# Substitutions in a minibinder against a GP-PDE domain-containing protein

An arginine on a target loop stood out at this site, with side chains from two binder helices gathered around it. The target was a GP-PDE domain-containing protein from Negativicutes, and the binder was a 68-residue minibinder.

Target sequence: MLIYAHRGARGYAPENTMAAFRMALECRADGIELDVQATKDGELVICHDHTIDRTSNGSGWLRNFTLAELKTLDFGAWFSPRFAGETIPTFAEFFSWYVTTPLLLNIEIKNGPAVYGGIEEKIVTIMKRLAPPGFDLYNRIIISSFYHPSLVAVKKLDNRLKTGVLFESRPVDVLSLIRQTGADYLHPHWHYLDCDWVATAHNAGIGVNSYTVNEAAAFTAARQAQVDGIFSDYPDRWPDLP

Starting binder: DDEDREYIEQLREWIADTREDIAELAAAGGSEEDLEELDRLRRELALFERALPRAKAEYAEKQRRRRQ

Computed backbone of the complex, before any changes:
Amino acid sequence: MLIYAHRGARGYAPENTMAAFRMALECRADGIELDVQATKDGELVICHDHTIDRTSNGSGWLRNFTLAELKTLDFGAWFSPRFAGETIPTFAEFFSWYVTTPLLLNIEIKNGPAVYGGIEEKIVTIMKRLAPPGFDLYNRIIISSFYHPSLVAVKKLDNRLKTGVLFESRPVDVLSLIRQTGADYLHPHWHYLDCDWVATAHNAGIGVNSYTVNEAAAFTAARQAQVDGIFSDYPDRWPDLP
Amino acid sequence: DDEDREYIEQLREWIADTREDIAELAAAGGSEEDLEELDRLRRELALFERALPRAKAEYAEKQRRRRQ
Repeated sequence: MLIYAHRGARGYAPENTMAAFRMALECRADGIELDVQATKDGELVICHDHTIDRTSNGSGWLRNFTLAELKTLDFGAWFSPRFAGETIPTFAEFFSWYVTTPLLLNIEIKNGPAVYGGIEEKIVTIMKRLAPPGFDLYNRIIISSFYHPSLVAVKKLDNRLKTGVLFESRPVDVLSLIRQTGADYLHPHWHYLDCDWVATAHNAGIGVNSYTVNEAAAFTAARQAQVDGIFSDYPDRWPDLP
Repeated sequence: DDEDREYIEQLREWIADTREDIAELAAAGGSEEDLEELDRLRRELALFERALPRAKAEYAEKQRRRRQ
């Protein structure tokens, strides 16, 4: 069972910063999960919330800031004074570092309620530009979203790219989400896991990754359902558990 | 380069600050919340202590490549 550091190792460093991503290596995580949005001037940045109030010393809608404006803000001190001076990463800055690591990657497209026109193309373009020769985009990276039309858009750009359907429900027919999107993975909330529908997904050649696994009950549910991976704020807790 | 040296210095500061926070919290005596935070801080310190020799090794390797 693979372990993705949720917004980096956010249990130990400010979420979606280079500090949190670097700590994922030290947690011996198998991969990183992160959230991508776009600035007012169309630059791709890594941030979960549509506003910057919770994770920075600024306030307001992220989409209303230019990259230059966001770069003047502190995205670390909210977590602890030790991280004062952490800046919001661009996706390009992250990816330049990421390709030097052995880590897997899950990229969440944060469409809704803001819908960022062209974000799918920008992600794919940046990855192909910055990936060194021989880097395996197609077996190391998953692009996921709750905004399922983005997954269709990614497949139209390059159908070799792996995609994951995020959802917080128990569909009557889980494979209908795959048929509608062409996705390779189902990403359910762990509350809705059971081994029967995970086995149905596996028999169809579909992977299952579950979120957010921060407690023993969630880990037990994911393990019993035999999911392929988990997203955790504390990626260091799970490697030694059966 | 300057970014690699800055990160190494940052890790040293994080280690020192985290050790200080652990010592202060441990001396204060333990509510259940304090014991949970101590466990988190000790895990965090272990991550920084693993990161420092890795960062130094990567910097040293980059310097060797520049000489070749």

All structures and effects came from comparing computed models of the complex, and none was measured.

Initially, that arginine, target R82, formed salt bridges with binder D21 and E44, while binder W14 lay against it and target F83. The binder's second helix also ran past target Y12, M23, E26 and C27. Each round tested a substitution in the parent, the best design up to that point.

## 1. L41->M

L41->M, in the binder's second helix, gave a poorer predicted binder. The leucine had only grazed target R82, and the methionine made no lasting contact with the target. Binder D17 also lost its packing against R82, so the substitution may have disturbed the arginine's surroundings indirectly.

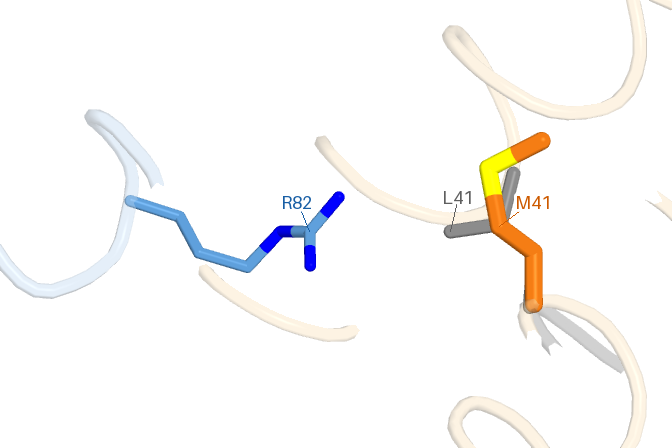
Binder L41->M beside target R82, with the old side chain in gray, the new one in orange and the target in blue. Throughout, dashed lines are the polar contacts of just the one model drawn; a bond that most other predictions lack is treated as absent in the text.

## 2. A51->L

Predicted affinity decreased sharply with A51->L. In the parent, this second-helix alanine rested against target E26; with leucine, the binder could not be placed reliably. A methyl group needs little room, and the branched leucine probably prevented the helix from approaching as closely.

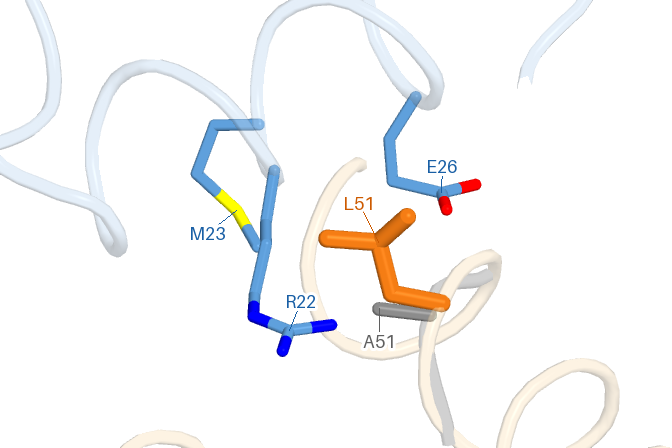
Binder A51->L laid onto the parent's pose, with target R22, M23 and E26.

## 3. A51->Y

A51->Y was predicted to be severely damaging. The alanine's contact with target E26 gave way to a complex of uncertain arrangement. Tyrosine offers a hydroxyl for hydrogen bonding, but on a large, rigid ring, and bulk was the likeliest problem that it shared with leucine.

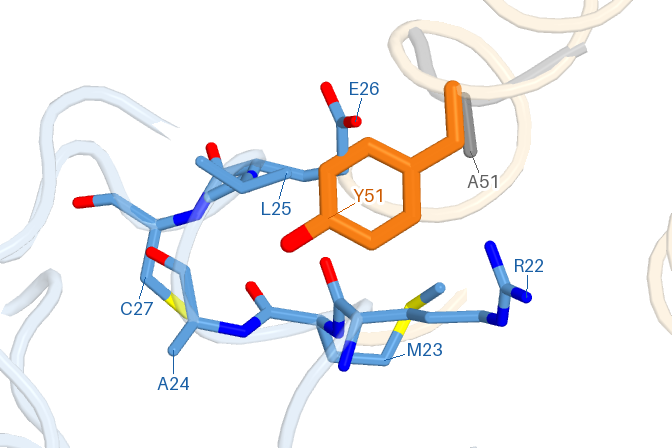
Binder A51->Y superimposed on the parent's pose, with target residues R22 through C27.

## 4. E44->W

With E44->W in the second helix, computed binding went down steeply. The glutamate had lain against target Y12 and formed a salt bridge with target R82, linking two loops. The variant had no dependable binding mode. Tryptophan removes the charge and adds considerable volume, and either change could have been responsible.

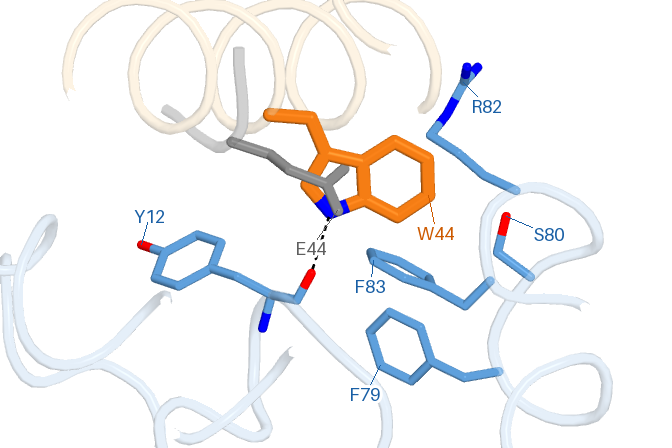
Binder E44->W among target Y12, F79, R82 and F83.

## 5. R40->P

Predicted binding was much weaker after R40->P. This second-helix arginine had hydrogen-bonded to the backbone of target G11 and touched target Y12, although it lay near the like charge of target R82. No convincing complex emerged with proline, which cannot donate that bond and may also have distorted the helix.

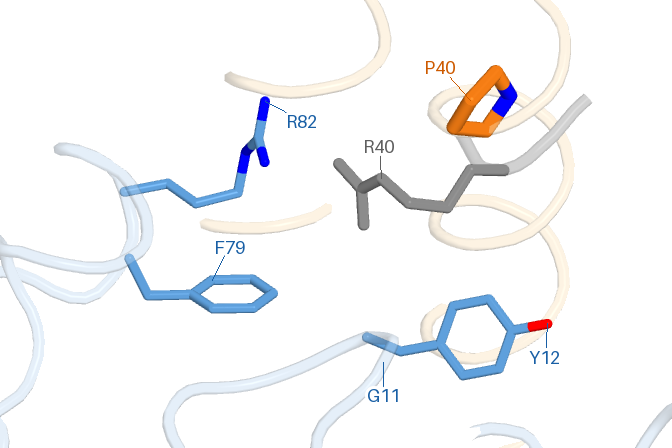
Binder R40->P with target G11, Y12, F79 and R82.

## 6. R54->N

R54->N made the design a far poorer predicted binder. The arginine, farther along the second helix, had packed against target E26 and formed a salt bridge with it. The variant's position on the target was unresolved. Asparagine is short and neutral, so it presumably replaced neither the reach nor the charge pairing.

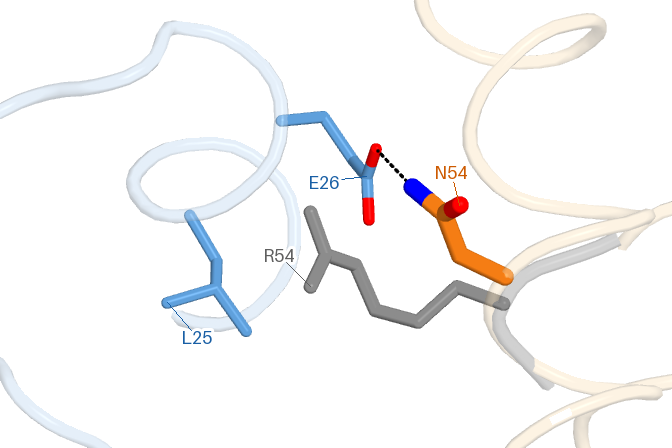
Binder R54->N near target L25 and E26.

## 7. D17->S

Predicted affinity increased greatly with D17->S, in the first helix. The aspartate had touched target R82 without forming a salt bridge, whereas the serine made a hydrogen bond to it. With binder D21 and E44 already paired with that arginine, a small neutral hydroxyl may have suited the space better than another carboxylate. This variant became the parent, and S17 was carried forward.

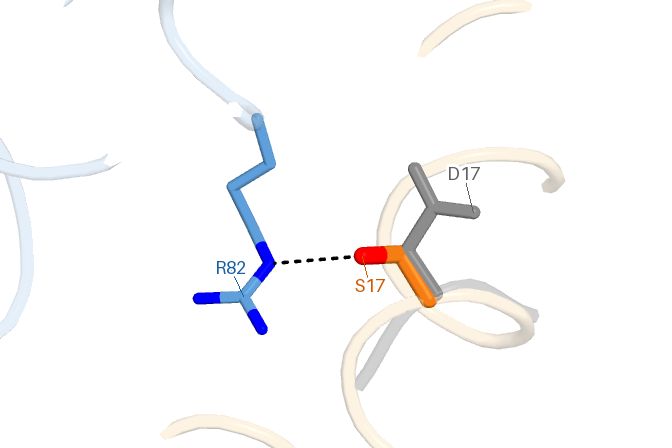
Binder D17->S next to target R82.

## 8. R40->H

Relative to the new parent, computed binding went down with R40->H. Histidine preserved the packing against target Y12 but lost the hydrogen bond to the backbone of target G11. Its shorter, stiffer side chain was probably less able to follow this loop than that of arginine.

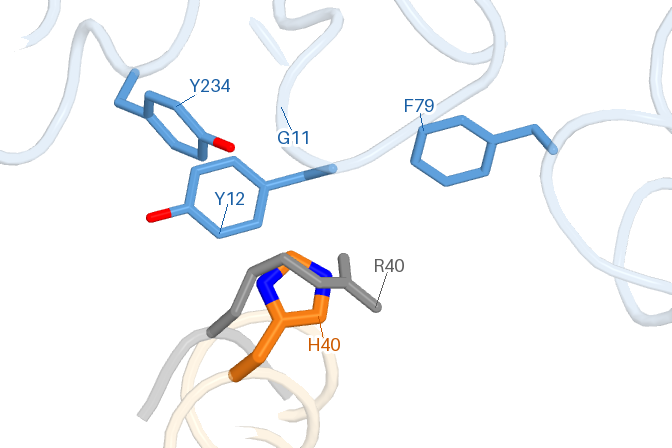
Binder R40->H with target G11, Y12, F79 and Y234.

## 9. R40->Y

R40->Y yielded weaker predicted binding. Tyrosine kept both the hydrogen bond to target G11 and the contact with target Y12, so that bond alone could not explain the preference for arginine. Elsewhere, binder R54 gained contact with target L25, but binder E44 came away from target Y12 and binder L47 from target M23. Accommodating the ring may have shifted the helix.

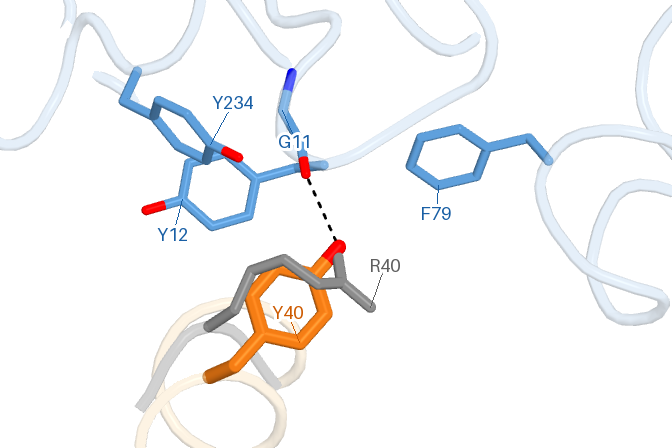
Binder R40->Y alongside target G11, Y12, F79 and Y234.

## 10. A51->R

A51->R caused a large decrease in predicted affinity. An arginine might in principle have paired with target E26, which the alanine touched, but the variant found no well-defined placement. Together with leucine and tyrosine, this result suggested that size limited position 51, whether the side chain was aliphatic, aromatic or charged.

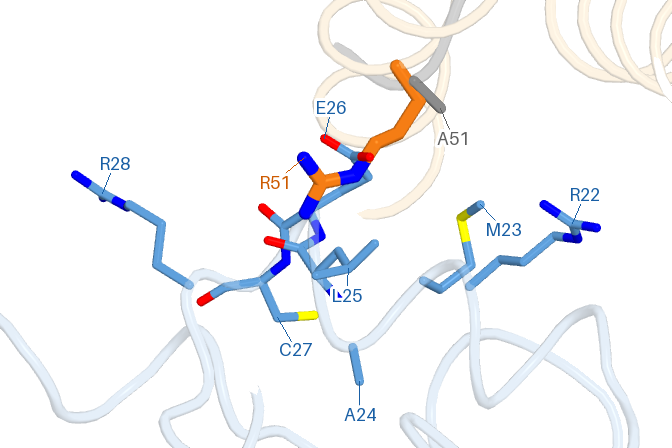
Binder A51->R laid onto the parent's pose, with target residues R22 through R28.

## 11. R40->F

The R40->F variant was a poorer predicted binder. Phenylalanine lay against target Y12 but could not hydrogen-bond to target G11. Binder R43 and E44 both lost contact with Y12, and R43 lost its salt bridge to target D236, while binder R54 picked up target L25. All the aromatic replacements thus fell short, suggesting that a flexible, charged side chain fitted this position better.

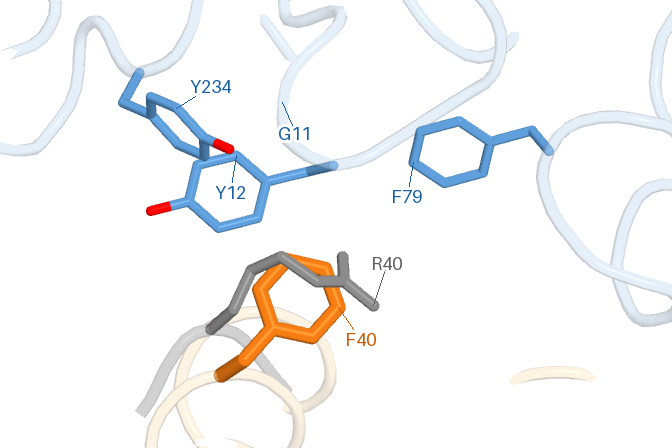
Binder R40->F near target G11, Y12, F79 and Y234.

## 12. S17->E

S17->E was predicted to be strongly damaging. The serine's hydrogen bond to target R82 was replaced by simple packing, much as with the original aspartate. Neither acid formed a salt bridge from here, perhaps because the geometry was unsuitable or the binder's nearby carboxylates repelled it.

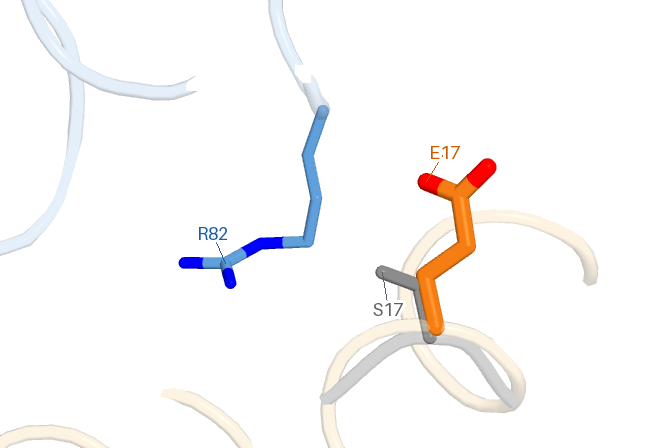
Binder S17->E beside target R82.

## 13. R54->P

Computed binding went far down with R54->P. The salt bridge to target E26 was removed, and the modelled complex became unreliable. Proline may have strained the helix, but helix breaking need not be invoked: asparagine had also been very costly, and both lacked the positive charge.

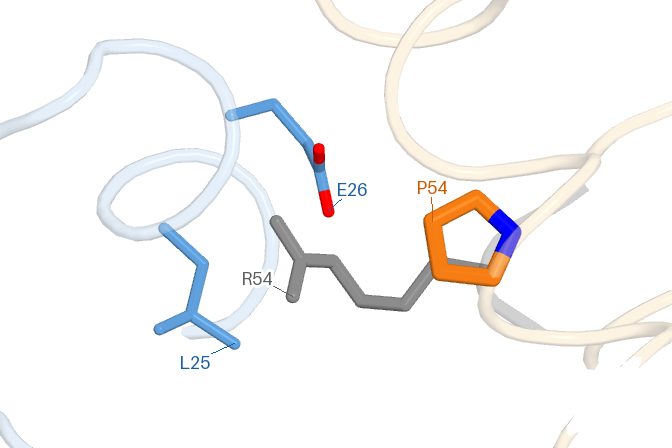
Binder R54->P superimposed on the parent's pose, with target L25 and E26.

## 14. E24->R

E24->R was predicted to be tolerated, leaving computed binding essentially unchanged. Neither side chain at this first-helix position engaged the target consistently, which probably explained why reversing the charge mattered so little. Binder R54 gained packing against target E26 without evident benefit, and the substitution was not kept.

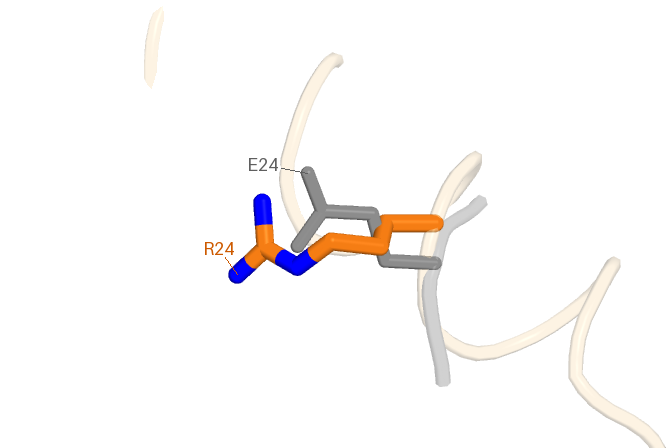
Binder E24->R, with no target residue near enough to be drawn.

## 15. L47->M

Predicted binding was far weaker with L47->M. The leucine had occupied a central place on the second helix, touching target Y12, M23, E26 and C27. With methionine, no trustworthy arrangement was obtained. Both residues are hydrophobic and similar in size, so this patch appeared to depend on leucine's branched shape.

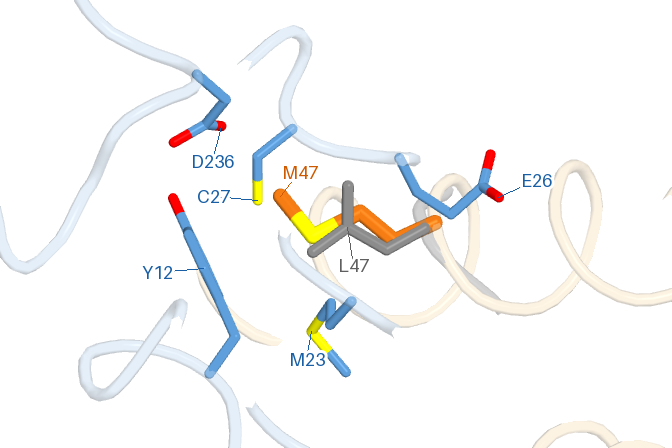
Binder L47->M among target Y12, M23, E26, C27 and D236.

## 16. T18->V

T18->V, in the first helix, produced a better predicted binder. The threonine had hydrogen-bonded to target R82; valine packed against it instead, and binder R54 gained packing against target E26. Valine has nearly the same shape, with a methyl in place of the hydroxyl. Since the target arginine already had polar partners, nonpolar cover may have been more useful here. The substitution was retained.

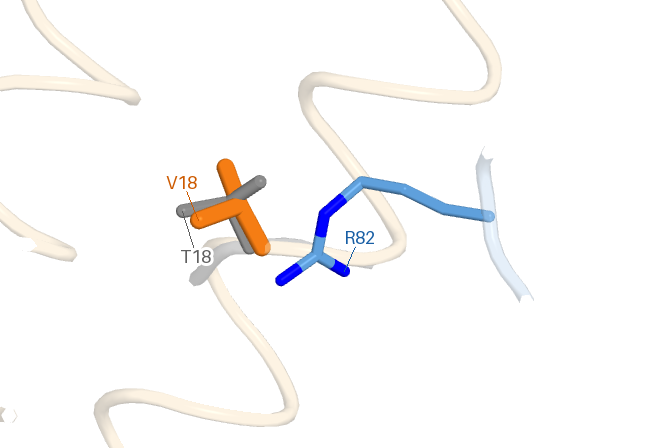
Binder T18->V next to target R82.

## Final design and preferences of the site

The best design combined D17->S and T18->V. It was a far better predicted binder than the starting design, and its interface was modelled with confidence.

Final binder: DDEDREYIEQLREWIASVREDIAELAAAGGSEEDLEELDRLRRELALFERALPRAKAEYAEKQRRRRQ

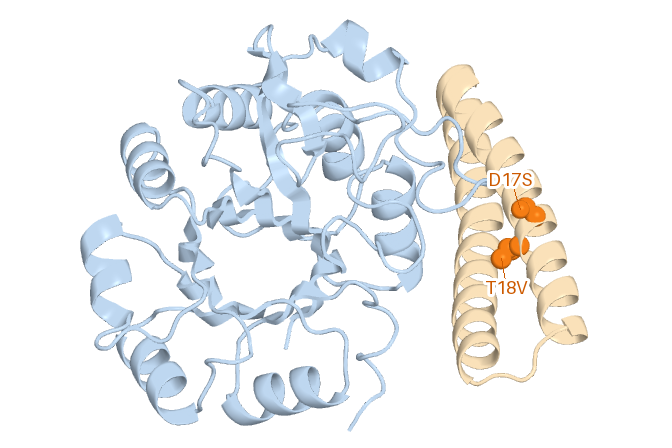
The final complex, with the target in pale blue, the binder in pale orange and the changed side chains, S17 and V18, as orange spheres.

Around target R82, the predictions favored mixed chemistry from the binder: acids at 21 and 44 for salt bridges, a small hydroxyl at 17 and a compact nonpolar side chain at 18. Binder W14 and F48 added aromatic packing against target R82 and F83. These two residues and D21 were never varied, so their roles rested on modelled contacts alone, as did those of binder Y7, R43 and R50.

Along the binder's second helix, the predictions favored arginine at 40 for the target's G11 and Y12 loop, leucine at 47 for the patch around target M23 and C27, and alanine at 51 with arginine at 54 for target E26. They argued against acids at 17, aromatic rings at 40, methionine at 41 or 47, tryptophan at 44, bulk at 51, loss of the charge at 54, and proline at either 40 or 54.